The target was a class-I glutamine amidotransferase family protein from Mycobacterium, possibly a single domain of it. Its site comprised an exposed strand near the N-terminus, the neighbouring helices and several loops.

Target sequence: MPTLGTCGGYQHIVLEFARNVLGFKDAEHAEYDPYGSVLFISLLTCSLAGRTMPVNPQPGSLAAQCYGKRRIYENYYCNFGLNETYRPALEAAGLRVTGVDDHEEARVLELADHPYYIATLFVPQSRSIVEEPHPLVTQLLSAAARKRAAQHGQRRAGLRRAIPQ

The starting design was an 81-residue minibinder: DRAIEKLRTALILLQQELLKNMKGNHKPDRVSVDVDEDTGDITVIVEVFFKKPSGKPGKNVTELRYSEKTDEVSITEYTVN

All structures and effects on binding were estimates from computation, not measurements. Each variant was built on the incumbent, the best design so far, and compared with it.

Under Val35Ser/Glu37Ala/Phe49Asn, the interface was predicted to become weaker. Binder Val35 had rested against target Ala144, Lys147 and Arg148, whereas serine only grazed Gln151. Ala37 lacked the backbone hydrogen bond to target Arg155, and Asn49 kept target His12 but lost Gly9. Reduced nonpolar packing was a plausible cause, though no substitution could be singled out.

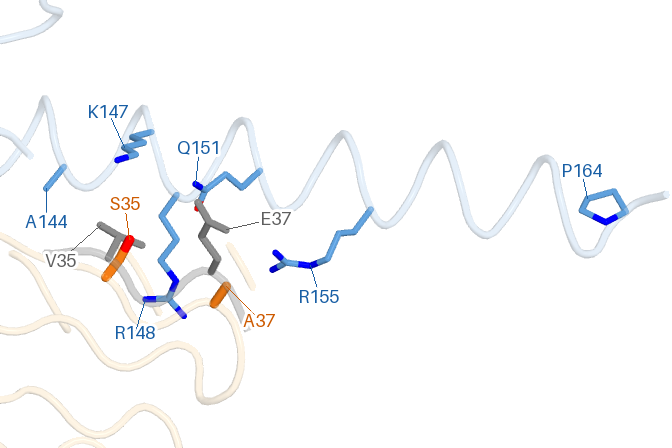
Val35Ser and Glu37Ala near target Ala144, Lys147, Arg148 and Arg155, with old side chains gray, new ones orange and target residues blue. Dashes in these pictures mark polar contacts in a single prediction; the discussion ignores those that don't recur across predictions.

The model suggested that Leu7Gln left affinity about where it was. In the binder's helix, glutamine retained target Ala145 and exchanged packing on Arg148 for a hydrogen bond to the Ala149 backbone, apparently an even trade.

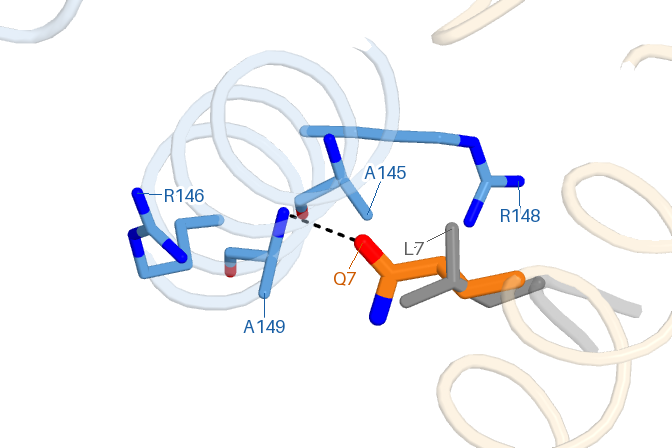
Leu7Gln beside target Ala145, Arg148 and Ala149.

The Leu19Met/Val31Ile/Asp34Glu variant was expected to bind about as well as the incumbent. Each conservative replacement kept its target partners: Ser128, Ile129 and Val130 for Met19, Leu4 and Leu140 for Ile31, and Met1 for Glu34.

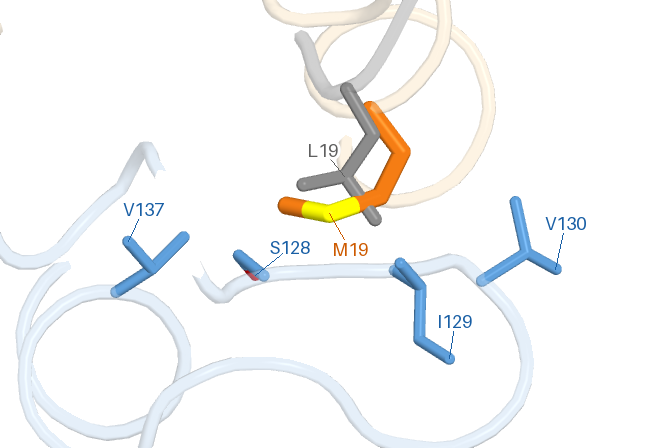
Leu19Met beside target Ser128, Ile129 and Val130.

Predicted binding of the Ala3Ser/Gln16Leu/Val35Phe variant was impaired. Ser3 loosened the contact with target His152, and Leu16, like glutamine, scarcely reached target Val130. Phe35 kept target Arg148 but lost Ala144 and Lys147, suggesting that its ring fitted poorly, although the other substitutions might have contributed.

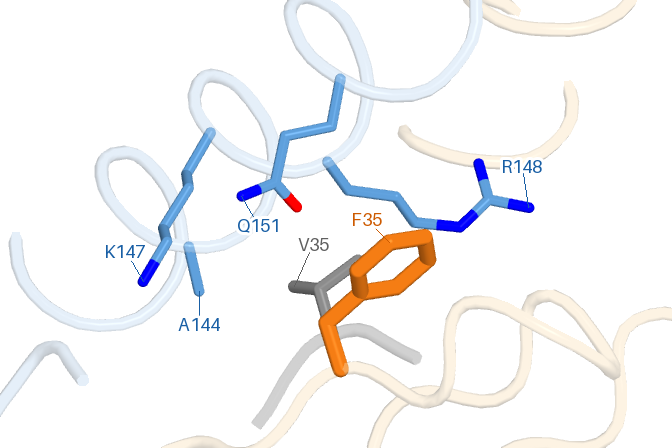
Val35Phe beside target Ala144, Lys147 and Arg148.

With Gln15Arg, the modelled interface became stronger. Glutamine in the binder's helix had packed on target Pro133 and Leu141. The longer arginine kept Leu141 and hydrogen-bonded to the Val130 backbone, which perhaps outweighed binder Leu19's loss of target Ser128 and Ile129. This variant became the incumbent.

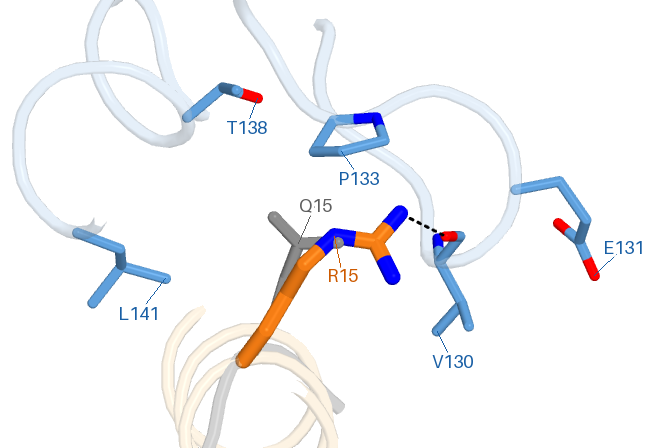
Gln15Arg near target Val130, Pro133 and Leu141.

The model suggested that Thr9Pro/Gly58Ala/Thr79Ile raised affinity greatly. None of these positions had steadily touched the target, and only Pro9, in the helix, now did, packing on target Val130. The binder shifted: its Asp1 formed a salt bridge with target Arg148, Ile4 met Leu141, and Arg8 met Pro133, while some earlier helix contacts lapsed. Proline may have reseated the helix, but the two strand substitutions could have acted through the fold. All three were carried forward with Arg15.

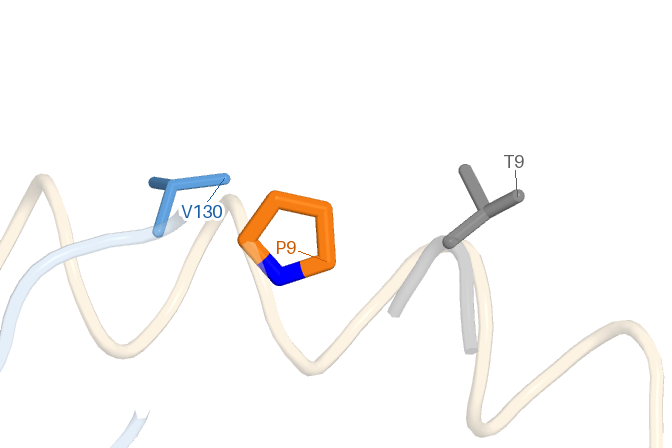
Thr9Pro beside target Val130, with the old binder laid onto the new pose.

The Met22Phe/Arg30Glu/Val35Thr variant was predicted to bind about equally well. Phe22 preserved packing on target Tyr77. Glu30, in the binder's first strand, replaced a salt bridge to target Glu16 with a hydrogen bond to His12. Thr35, branched like valine, kept target Ala144 and traded Lys147 and Arg148 for a hydrogen bond to Gln151. Gains and losses seemed to balance.

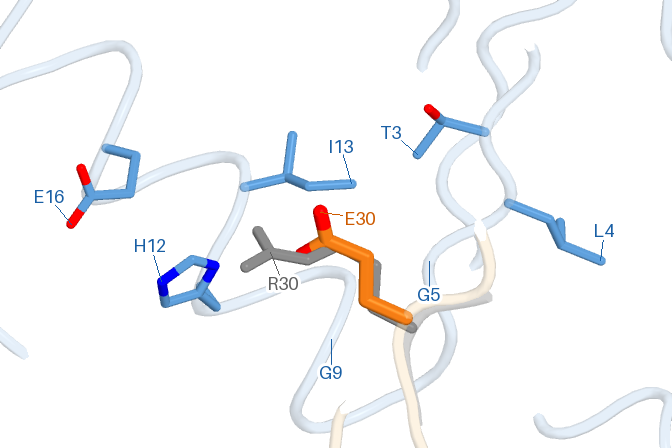
Arg30Glu among target Thr3, Gly5, His12, Ile13 and Glu16.

Computed binding of the Gly40Asp variant was severely impaired. In the binder's second strand, aspartate retained glycine's backbone hydrogen bond to target Arg148 and added packing, a hydrogen bond to Gln151 and a salt bridge to Arg155. However, binder Arg8 and Pro9 lost their hold on target Pro133, Leu141 and Val130. Accommodating a side chain here probably cost more than its local contacts repaid.

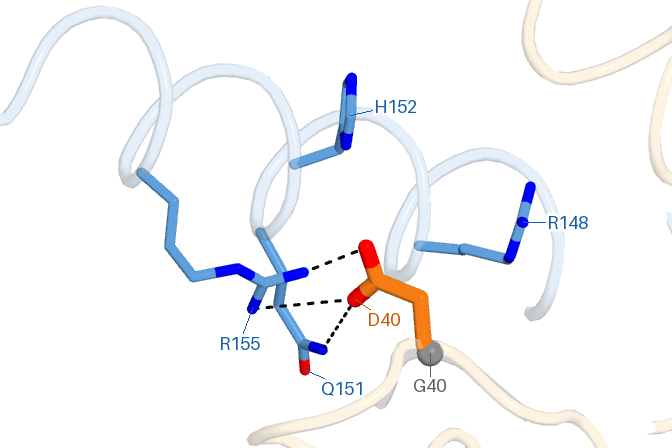
Gly40Asp near target Arg148, Gln151, His152 and Arg155.

Under Gly55Ser, the predicted interface became neither stronger nor weaker. Glycine in the binder's third strand had only brushed target Tyr32, and serine made no steady contact, consistent with a peripheral position.

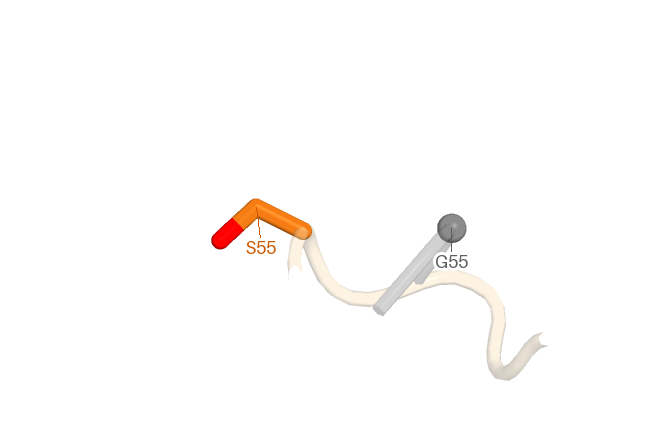
Gly55Ser, with the old binder laid onto the new pose and no target residue close enough to draw.

The model suggested that Leu11Tyr/Arg15Glu/Asp38Glu left affinity essentially unchanged. Tyr11 packed on target Val137, which leucine had hardly reached. Arg15 had hydrogen-bonded to target Gln125 since the shift in pose, and glutamate kept only the packing there. Loop residue 38 remained marginal to target Arg155. The added aromatic contact may have offset the lost bond.

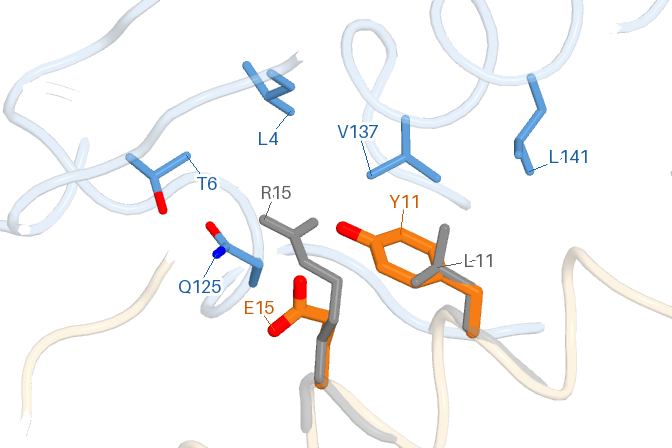
Arg15Glu and Leu11Tyr near target Gln125, Val137 and Leu141.

The Asp1Asn/Ile4Ser/Pro28Lys variant was expected to bind far worse. Neutral Asn1 lost the salt bridge to target Arg148, and small, polar Ser4 lost target Leu141 and Ala145. In the binder's loop, Lys28 lacked proline's packing on target Val123 and its backbone hydrogen bonds to Gly8 and Gly9. The pose shifted, and any of these losses could have been responsible.

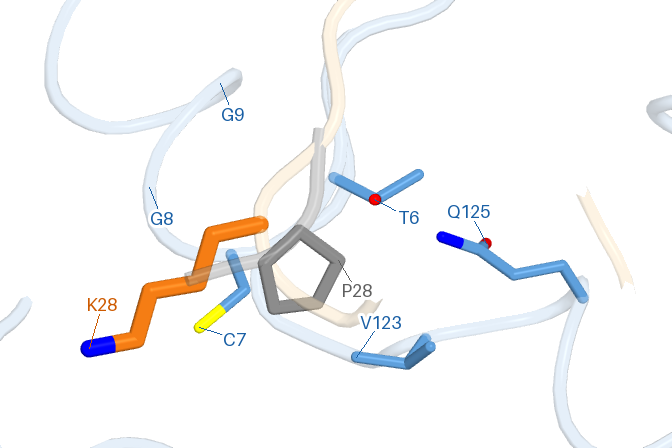
Pro28Lys near target Cys7, Gly8, Gly9 and Val123.

In the prediction, binding of the Leu11Pro/Val35Phe/Glu37Asp variant was greatly impaired. Pro11 made no steady contact, Phe35 again lost target Ala144, and Asp37 hydrogen-bonded to target Gln151 instead of Arg155. The binder moved, losing contacts from its Asp1, Ile4 and Arg8. A second proline might have distorted the helix, but its effect was not isolated.

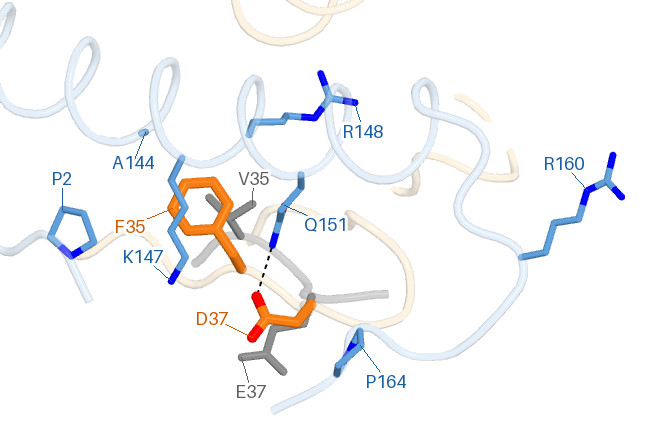
Val35Phe and Glu37Asp near target Ala144, Lys147, Arg148 and Gln151.

With Pro57Ala, the modelled interface became much weaker. Both residues packed on target Tyr32, so the local contact offered no explanation. Elsewhere, binder Arg8 and Pro9 lost target Pro133 and Val130, and Arg15 lost its hydrogen bond. Proline's rigidity in the third strand may have helped maintain the pose.

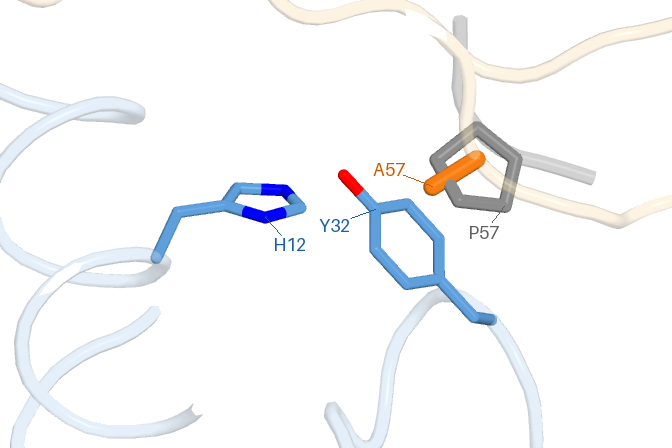
Pro57Ala beside target His12 and Tyr32.

The model suggested that Leu11Tyr alone lowered affinity sharply. Tyrosine now packed on target Leu141, while binder Arg15 lost its hydrogen bond to target Gln125 and binder Leu19 left target Tyr77 and Val123. Since tyrosine had been tolerated alongside Glu15 and Glu38, its effect evidently depended on context, perhaps through crowding with Arg15 one helical turn away.

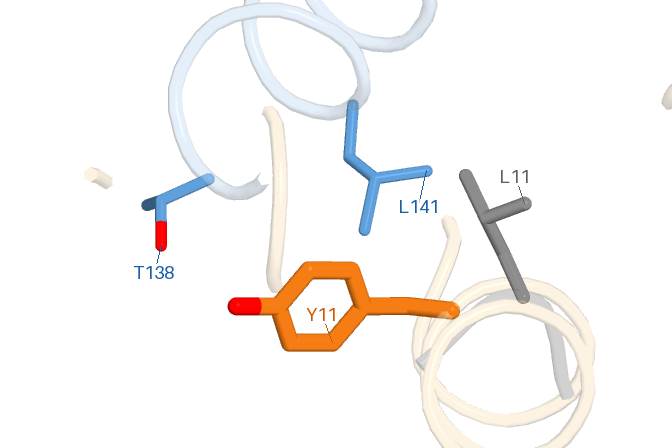
Leu11Tyr near target Thr138 and Leu141, with the old binder laid onto the new pose.

The Val44Ala variant was predicted to bind much worse. Valine in the second strand had made only slight contact with target Leu141, and alanine made no steady contact. Yet the pose changed, and binder Asp1, Ile4 and Arg8 lost target partners. Valine probably supported the helix from within the binder.

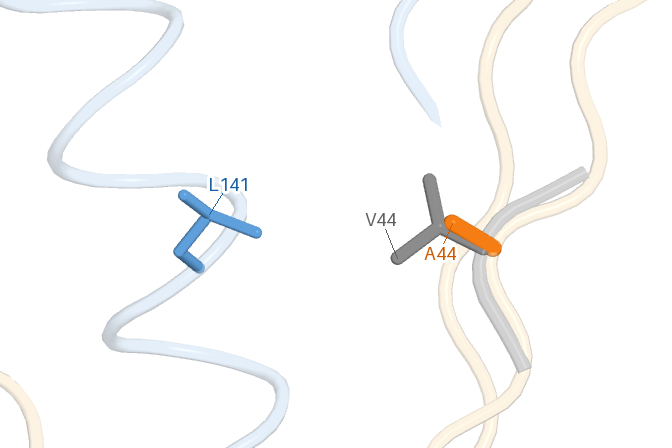
Val44Ala near target Leu141.

Computed binding of the Arg15Phe/Lys27Leu/Val31Ile variant was impaired. Phe15 packed on target Gln125 and Val137 but could not form arginine's hydrogen bond. Leu27 exchanged target Gly8 and a salt bridge with Glu31 for packing on Tyr77. Ile31 again preserved valine's contacts, so suspicion fell on the two lost polar groups.

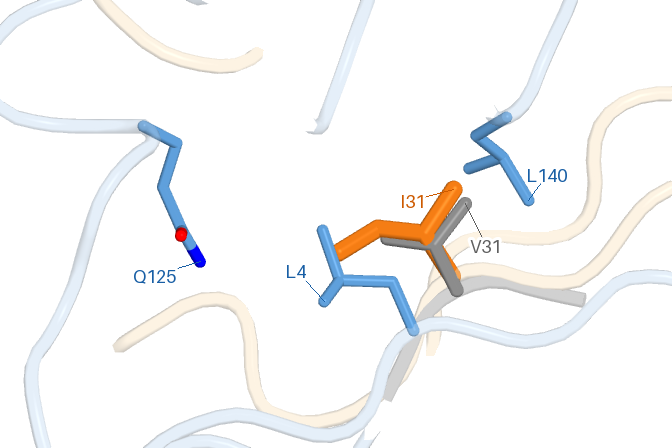
Val31Ile near target Leu4, Gln125 and Leu140.

The best design was Thr9Pro/Gln15Arg/Gly58Ala/Thr79Ile, with a confidently modelled interface and predicted binding far better than at the start.

Final sequence: DRAIEKLRPALILLRQELLKNMKGNHKPDRVSVDVDEDTGDITVIVEVFFKKPSGKPAKNVTELRYSEKTDEVSITEYIVN

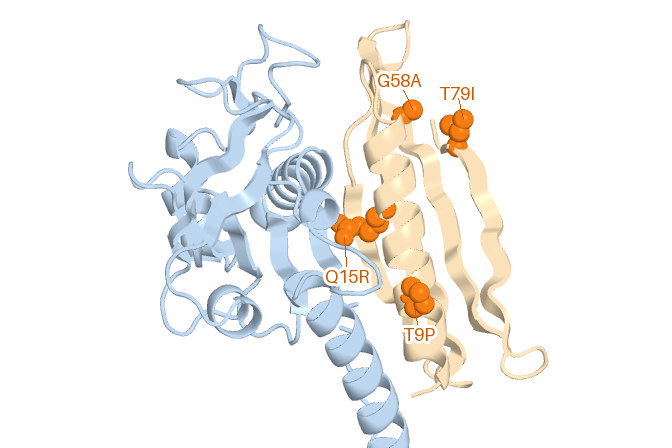
The final complex, with the target pale blue, the binder pale orange and side chains differing from the start as orange spheres.

Overall, the predictions favored a binder that paired its backbone, through Pro28, Asp29, Val31 and Val33, with the target segment from Pro2 to Gly9. Its helix presented nonpolar Ile4 to target Leu141 and Ala145, Pro9 and Ile12 to target Val130, and Leu19 to target Tyr77 and Val123. Complementary polar groups bordered this packing: binder Asp1 at target Arg148, Arg15 at Gln125, and Lys27 at Glu31. A small branched residue appeared to suit binder position 35, and an aromatic one position 49, although neither was tested alone. The predictions also favored retaining binder Gly40, Val44 and Pro57 and avoiding tyrosine at position 11 beside Arg15. New local contacts were best avoided when they came at the expense of the helix's seating.